Mutational analysis of a minibinder against the thioesterase YigI

YigI is a medium/long-chain acyl-CoA thioesterase from Pseudomonadota. The site considered here is a surface of β-strands and adjoining loops, against which a 67-residue minibinder lays two helices. All structures and effects on binding described below are computed, and none is an experimental measurement.

Target sequence: MRQSRHSDSLKFEPSDPNFARRVREAFAGHAMLASLGVEFCRIEPGFCELQLPYREDISQNHGYFNGGAIATLADVSGGFAGWSLLPEGMWIVTVEYKTNIVAPGRGERLIGRGRVVRAGRSLTTTEIEILAVENGRETLCATALQTLMAVQAQPLKGTP

Starting binder sequence: MTPEERYQQALRQFRSEHENYKDKLSALEDGLDDGGTSEAEIARLAQLLSDAARAMDAAAVVLVAES

In silico complex, binder last:
């Protein structure tokens, strides 16, 4: 029987030795994430974990996270995971992602874990899991698979 | 089966389809990154991805119903 695998089964080497600082700085300056209350948890080459504490003003109704918040957490955790592998001076943009929300986003917080599945010349594929944490118990809320494209960085405002 | 057992079975099926979709997406992305991949091969890979998406979405519907 083949064992289940996760991020440590795909080992990536970062192109920029300062990848972690770069990602943390971009996160700290990301106004949309700050407005939603997203918190930074972890960055490793090809892996990013973020969390989103529950707040009533970003909920769908009492106790449930909005689907847009789920999608945002997925997009950014996958995006930072992919960006962590790029050289300095490169940026990354989302081309598309497919999300399946398979359980209510309920509880005190969501956890988003983005992992690079493959890193190609210009295209990077990531997978993301969104876990709902209720009374300390993690339950799968959503999955996503995402295509990112590397682009030359420019002085642009608000690029994720 | 108990509700928990039904949920776990649906989750296993969904995760299986997720892995298949991931493999098909990865293969298509490899083909797109490779300048030598024929248009016919790209179309074949895209069709496999489309089939995998439908299977995964059907499994997701079942999983939602058990959640």
């Amino acid at each position: 029987m083949r064992q289940s695998r996760h991020s440590d089964s795909l080992k990536f080497e970062p192109s920029d030795p300062n990848f972690a600082r770069r990602v943390r700085e971009a996160f700290a300056g990301h106004a949309m994430l700050a407005s939603l209350g997203v918190e930074f948890c972890r960055i490793e080459p090809g892996f990013c974990e973020l969390q989103l504490p529950y707040r009533e003003d970003i909920s769908q109704n009492h106790g449930y996270f909005n689907g847009g918040a789920i999608a945002t957490l997925a997009d950014v955790s996958g995006g930072f995971a992919g960006w962590s592998l790029l050289p300095e001076g490169m940026w990354i943009v989302t081309v598309e992602y497919k999300t399946n929300i398979v359980a209510p986003g309920r509880g005190e917080r969501l956890i988003g874990r983005g992992r690079v599945v493959r890193a190609g010349r210009s295209l990077t594929t990531t997978e993301i899991e969104i876990l709902a944490v209720e009374n300390g118990r993690e339950t799968l809320c959503a999955t996503a698979l995402q295509t990112l494209m590397a682009v030359q960085a420019q002085p642009l405002k608000g690029t994720p | 089966m108990t509700p928990e057992e039904r949920y776990q079975q649906a989750l296993r099926q969904f995760r299986s389809e997720h892995e298949n979709y991931k493999d098909k997406l990865s293969a298509l992305e490899d083909g797109l990154d490779d300048g030598g991949t024929s248009e016919a091969e790209i179309a074949r890979l895209a069709q496999l991805l489309s089939d995998a998406a439908r299977a995964m979405d059907a499994a997701a519907v079942v999983l939602v119903a058990e959640s």

Each mutant is compared with the parent sequence, meaning the best design up to that point. All mutations are in the binder.

The first mutant combines D30E and V64I. In the binder, Asp30 of helix 1 forms a salt bridge with target Arg118, and Val64 of helix 2 rests against target Val102. Predicted affinity is essentially unchanged, and neither mutation is kept. Glu30 still touches Arg118 but lacks the salt bridge, while Ile64 reaches no new partner.

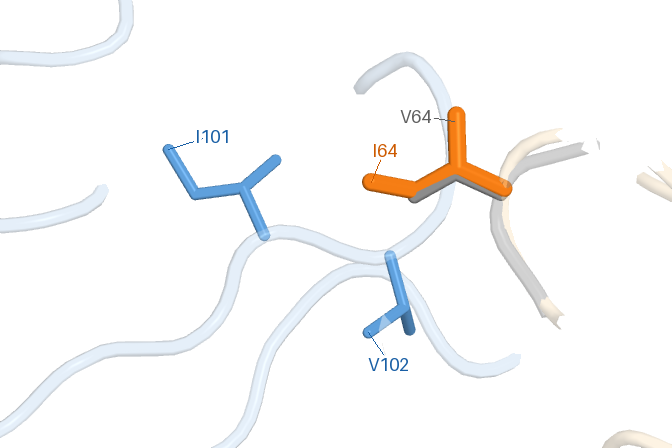
V64I beside target Ile101 and Val102, with the old side chain in gray, the new one in orange and target residues in blue. Here and below, any dashes link polar atoms that lie close in one sampled model; the text follows the consensus of the predictions, so the two can differ.

D33L replaces a helix 1 aspartate that pairs with target Arg118 and hydrogen-bonds to target Ser122 and the backbone of Arg121, Ser122 and Leu123. The result is a large predicted loss. The mutant cannot be placed reliably on the target, plausibly because leucine can make none of these polar interactions.

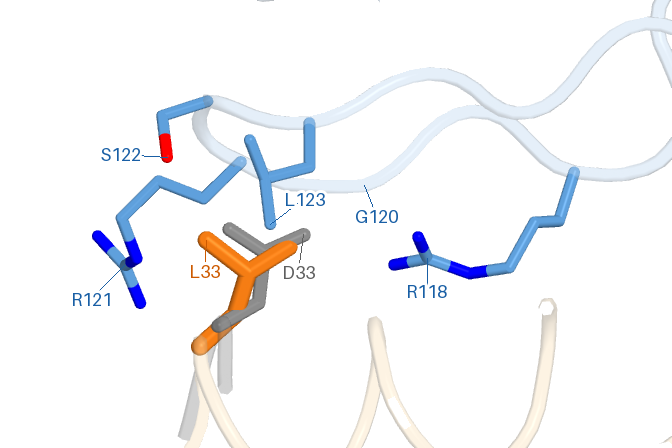
D33L laid onto the parent's pose, with target Arg118 and Gly120 to Leu123.

V64Y alters the helix 2 valine whose only partner is target Val102. Predicted affinity increases, and this mutant becomes the parent sequence. Tyr64 lies along target Ile101, Val102, Ala103 and Pro104. The broad ring appears to cover enough extra surface to outweigh a lost hydrogen bond between binder Ser67 and the Val102 backbone.

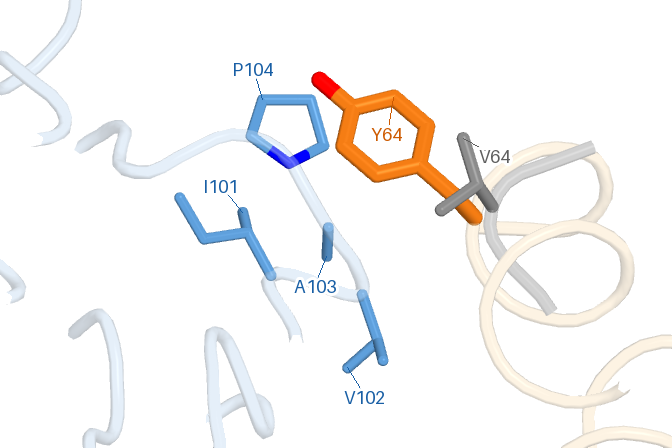
V64Y with target Ile101, Val102, Ala103 and Pro104.

E29N changes a helix 1 glutamate that touches target Leu123, pairs with Arg118 and hydrogen-bonds to Thr125 and Thr147, while lying close to the target's Glu96. A large predicted gain follows, and the mutation is carried forward. Asn29 gives up the salt bridge but keeps Leu123 and both hydrogen bonds, and binder Leu25 now also meets target Leu145. The shorter, neutral amide probably satisfies the threonines without being repelled by Glu96.

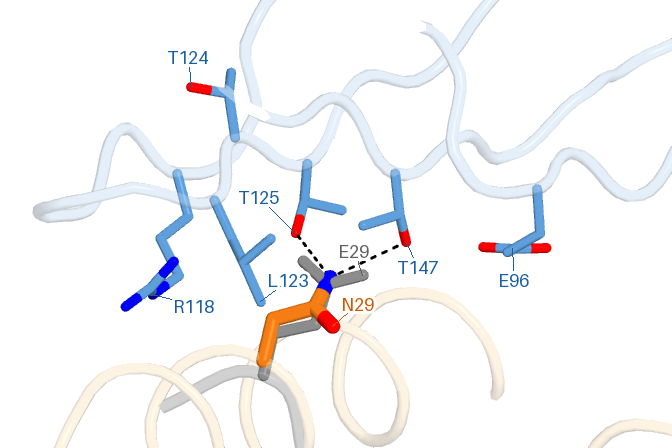
E29N among target Glu96, Arg118, Leu123, Thr125 and Thr147.

F14Y adds a hydroxyl to the helix 1 ring that sits on target Asn100, Val102 and Thr143. Predicted affinity stays about level, so Phe14 remains. Tyr14 adds hydrogen bonds to Asn100 and Thr143, while binder Lys22 loses its packing against target Glu127. The new bonds may only repay the cost of removing water from the hydroxyl.

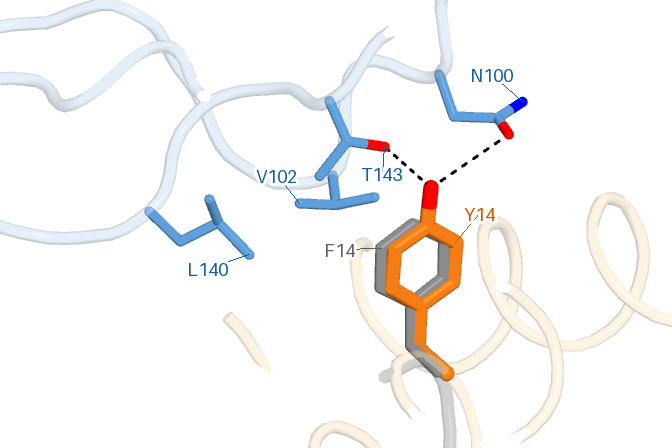
F14Y with target Asn100, Val102, Leu140 and Thr143.

G35D places a charge in the binder's loop, where glycine only grazes target Arg121. There is no appreciable change in predicted affinity, and the mutation is not kept. Asp35 forms a salt bridge with Arg121, but such a pair at the edge of an interface is probably screened by solvent.

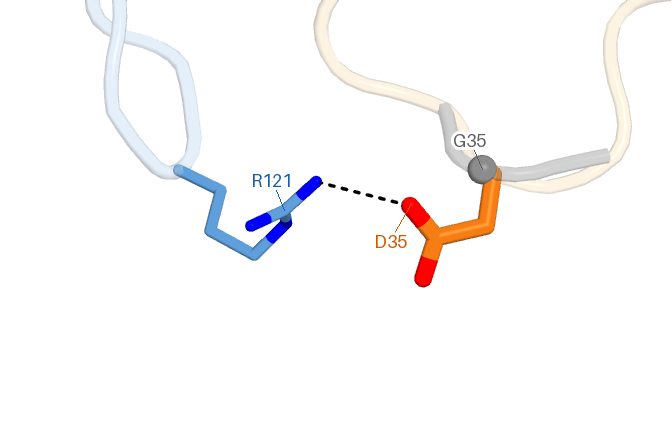
G35D and target Arg121.

D33M substitutes the aspartate that pairs with target Arg118 and hydrogen-bonds along target Arg121 to Leu123. Predicted affinity decreases sharply. Met33 touches only Leu123, and neighboring binder Leu32 loses its contact with that residue. Taken with D33L, this suggests that a hydrophobic side chain cannot stand in for a carboxylate accepting hydrogen bonds from the target loop.

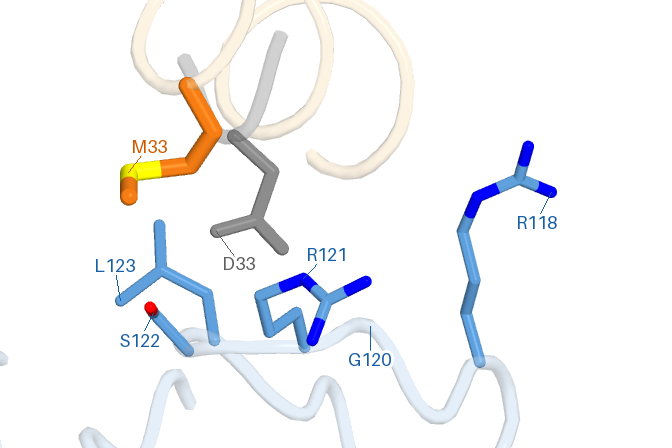
D33M beside target Arg118 and Gly120 to Leu123.

L25P affects a leucine within helix 1 that contacts target Thr125 and Leu145. The predicted loss is large, and no dependable binding arrangement emerges. Proline lacks the backbone amide hydrogen that a helix needs, so it likely distorts helix 1 as well as removing a hydrophobic contact.

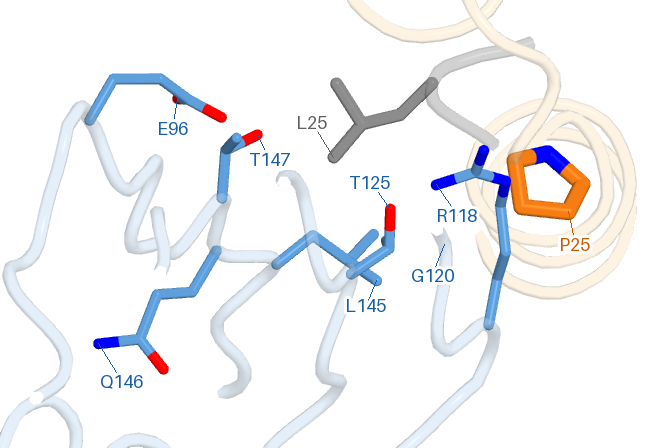
L25P laid onto the parent's pose, with target residues including Thr125, Leu145 and Thr147.

R15L and S26I are made together in helix 1. Binder Arg15 forms a salt bridge with target Glu129, whereas Ser26 scarcely reaches target Val117, Arg118 and Thr125. The pair yields a predicted gain, and both mutations enter the parent sequence. Ile26 settles against all three of those residues, while Leu15 loses the salt bridge and only brushes target Arg2. Elsewhere, binder Ala53 and Met56 gain contacts with target Lys98 and Asn100, respectively. Better filling at position 26 is a plausible explanation, but neither mutation is tested alone.

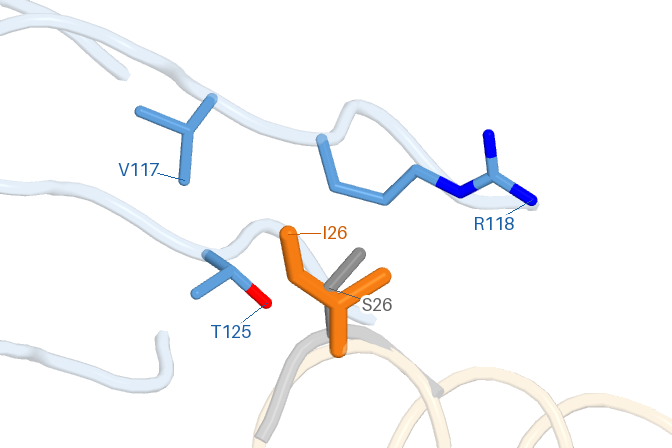
S26I with target Val117, Arg118 and Thr125.

Y64F removes the hydroxyl from the ring lying along target Ile101 to Pro104. Predicted affinity is much the same, and Tyr64 is retained. Phe64 contacts the same residues, which implies that the benefit at this position comes from the aromatic ring.

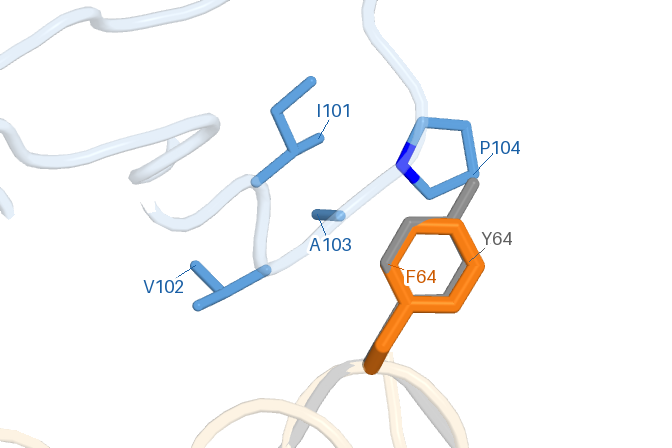
Y64F along target Ile101 to Pro104.

L63Y enlarges a helix 2 leucine that leans on target Val102. This brings a steep decrease in predicted affinity. The mutant's placement is too uncertain for contacts to explain the result, though there may be no room for a tyrosine ring here.

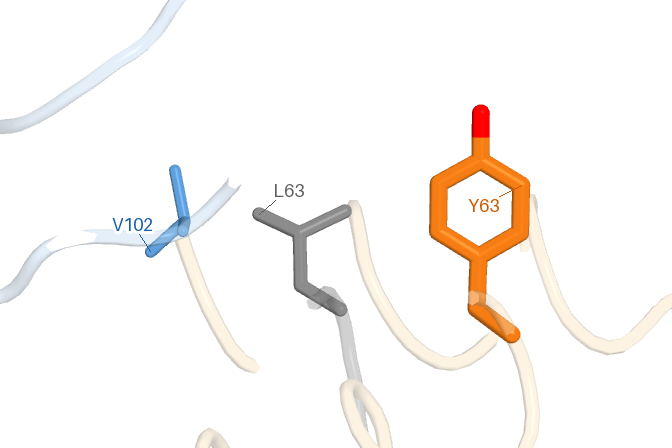
L63Y laid onto the parent's pose, next to target Val102.

D57A truncates the helix 2 aspartate that forms a salt bridge with target Lys98 and a hydrogen bond with target Asn100. Predicted affinity decreases. Ala57 has no stable partner on the target, and binder Ala53 also loses touch with Lys98. The carboxylate probably helps hold helix 2 against this strand.

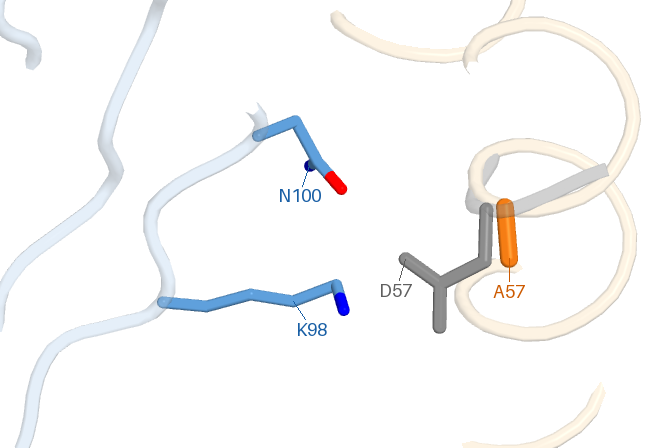
D57A with target Lys98 and Asn100.

The next mutant carries E19Y and N29Q, both in helix 1. Binder Glu19 sits near the similarly charged target Glu127, and Asn29 touches target Leu123 and hydrogen-bonds to Thr125 and Thr147. The combination gives a predicted loss. Tyr19 makes only marginal contact with Glu127, and Gln29 keeps the bond to Thr147 but not the one to Thr125. The longer amide may fit the threonine pair less well, although the effects of the two mutations cannot be separated.

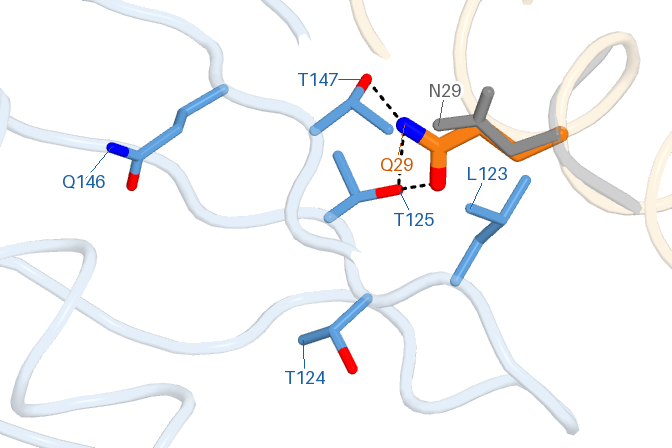
N29Q with target Leu123, Thr125 and Thr147.

D57E and A60V enlarge two helix 2 residues: the aspartate bonded to target Lys98 and Asn100, and an alanine resting on Asn100. Together they decrease predicted affinity. Glu57 preserves the salt bridge but not the hydrogen bond, and Val60 still touches Asn100 while binder Met56 no longer does. Added bulk from either mutation, or both, may disturb a close fit against the strand.

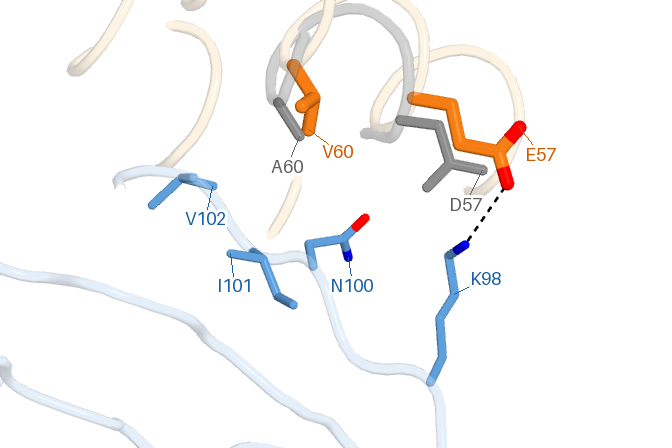
D57E and A60V with target Lys98, Asn100, Ile101 and Val102.

F14W puts a larger ring where phenylalanine contacts target Asn100, Val102 and Thr143. Neither a clear gain nor a clear loss is predicted, and the parent sequence stands. Trp14 hydrogen-bonds to Asn100 and reaches target Leu140, but binder His18 loses contact with Thr143, so the changes may cancel.

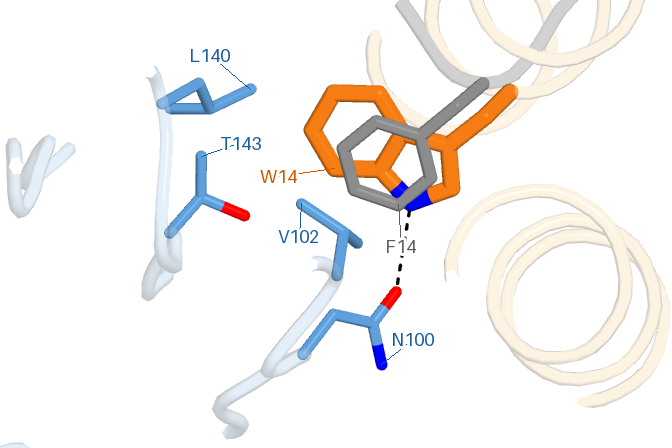
F14W among target Asn100, Val102, Leu140 and Thr143.

L11Y changes a helix 1 leucine that is only just within reach of target Leu140. Predicted affinity holds steady, and the mutation is not adopted. Tyr11 makes fuller contact with Leu140, but this peripheral surface seems to contribute little.

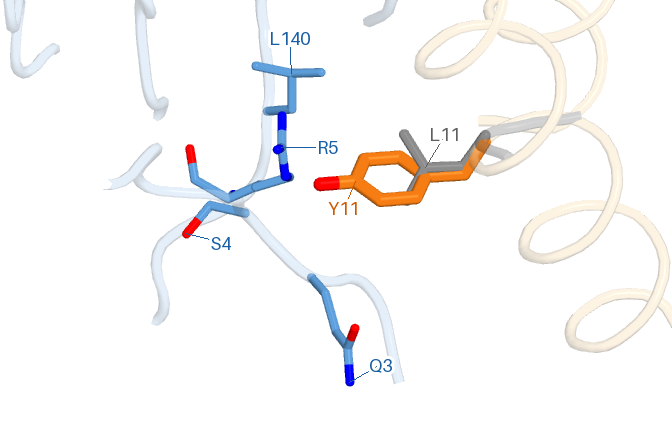
L11Y with target Gln3, Ser4, Arg5 and Leu140.

The best design of the series carries R15L, S26I, E29N and V64Y. Its predicted affinity is far higher than that of the starting binder, and its interface is modelled with confidence.

Final binder sequence: MTPEERYQQALRQFLSEHENYKDKLIALNDGLDDGGTSEAEIARLAQLLSDAARAMDAAAVVLYAES

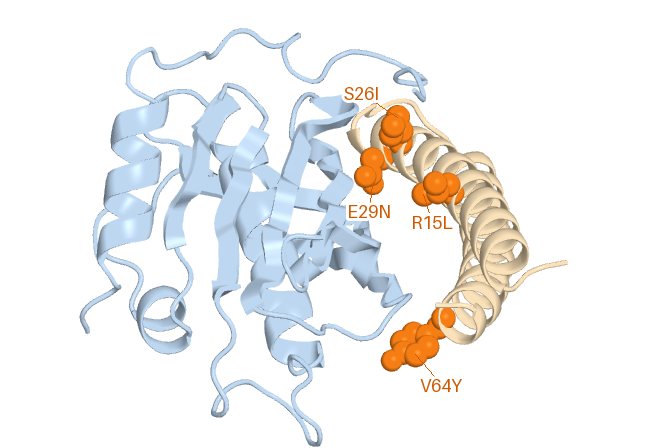
The final complex, with the target in pale blue, the binder in pale orange and side chains that differ from the start as orange spheres.

Overall, the predictions favor short polar side chains at three binder positions. Asp33 hydrogen-bonds to the target backbone from Arg121 to Leu123, neutral Asn29 bridges target Thr125 and Thr147 near the acidic Glu96, and Asp57 engages target Lys98 and Asn100. Around these, they favor an aromatic ring at binder position 64 to cover target Ile101 to Pro104, and leucine retained at positions 25 and 63. Isoleucine at position 26 is favored together with leucine at 15, while position 14 accepts phenylalanine, tyrosine or tryptophan.

The predictions argue against hydrophobic replacements for binder Asp33, proline at position 25, tyrosine at 63 and alanine at 57. Glutamate at 29 is also disfavored, as are glutamine at 29 and glutamate at 57, though the last two are seen only in double mutants. Extra contacts at the rim, as at binder positions 11 and 35, offer little predicted benefit.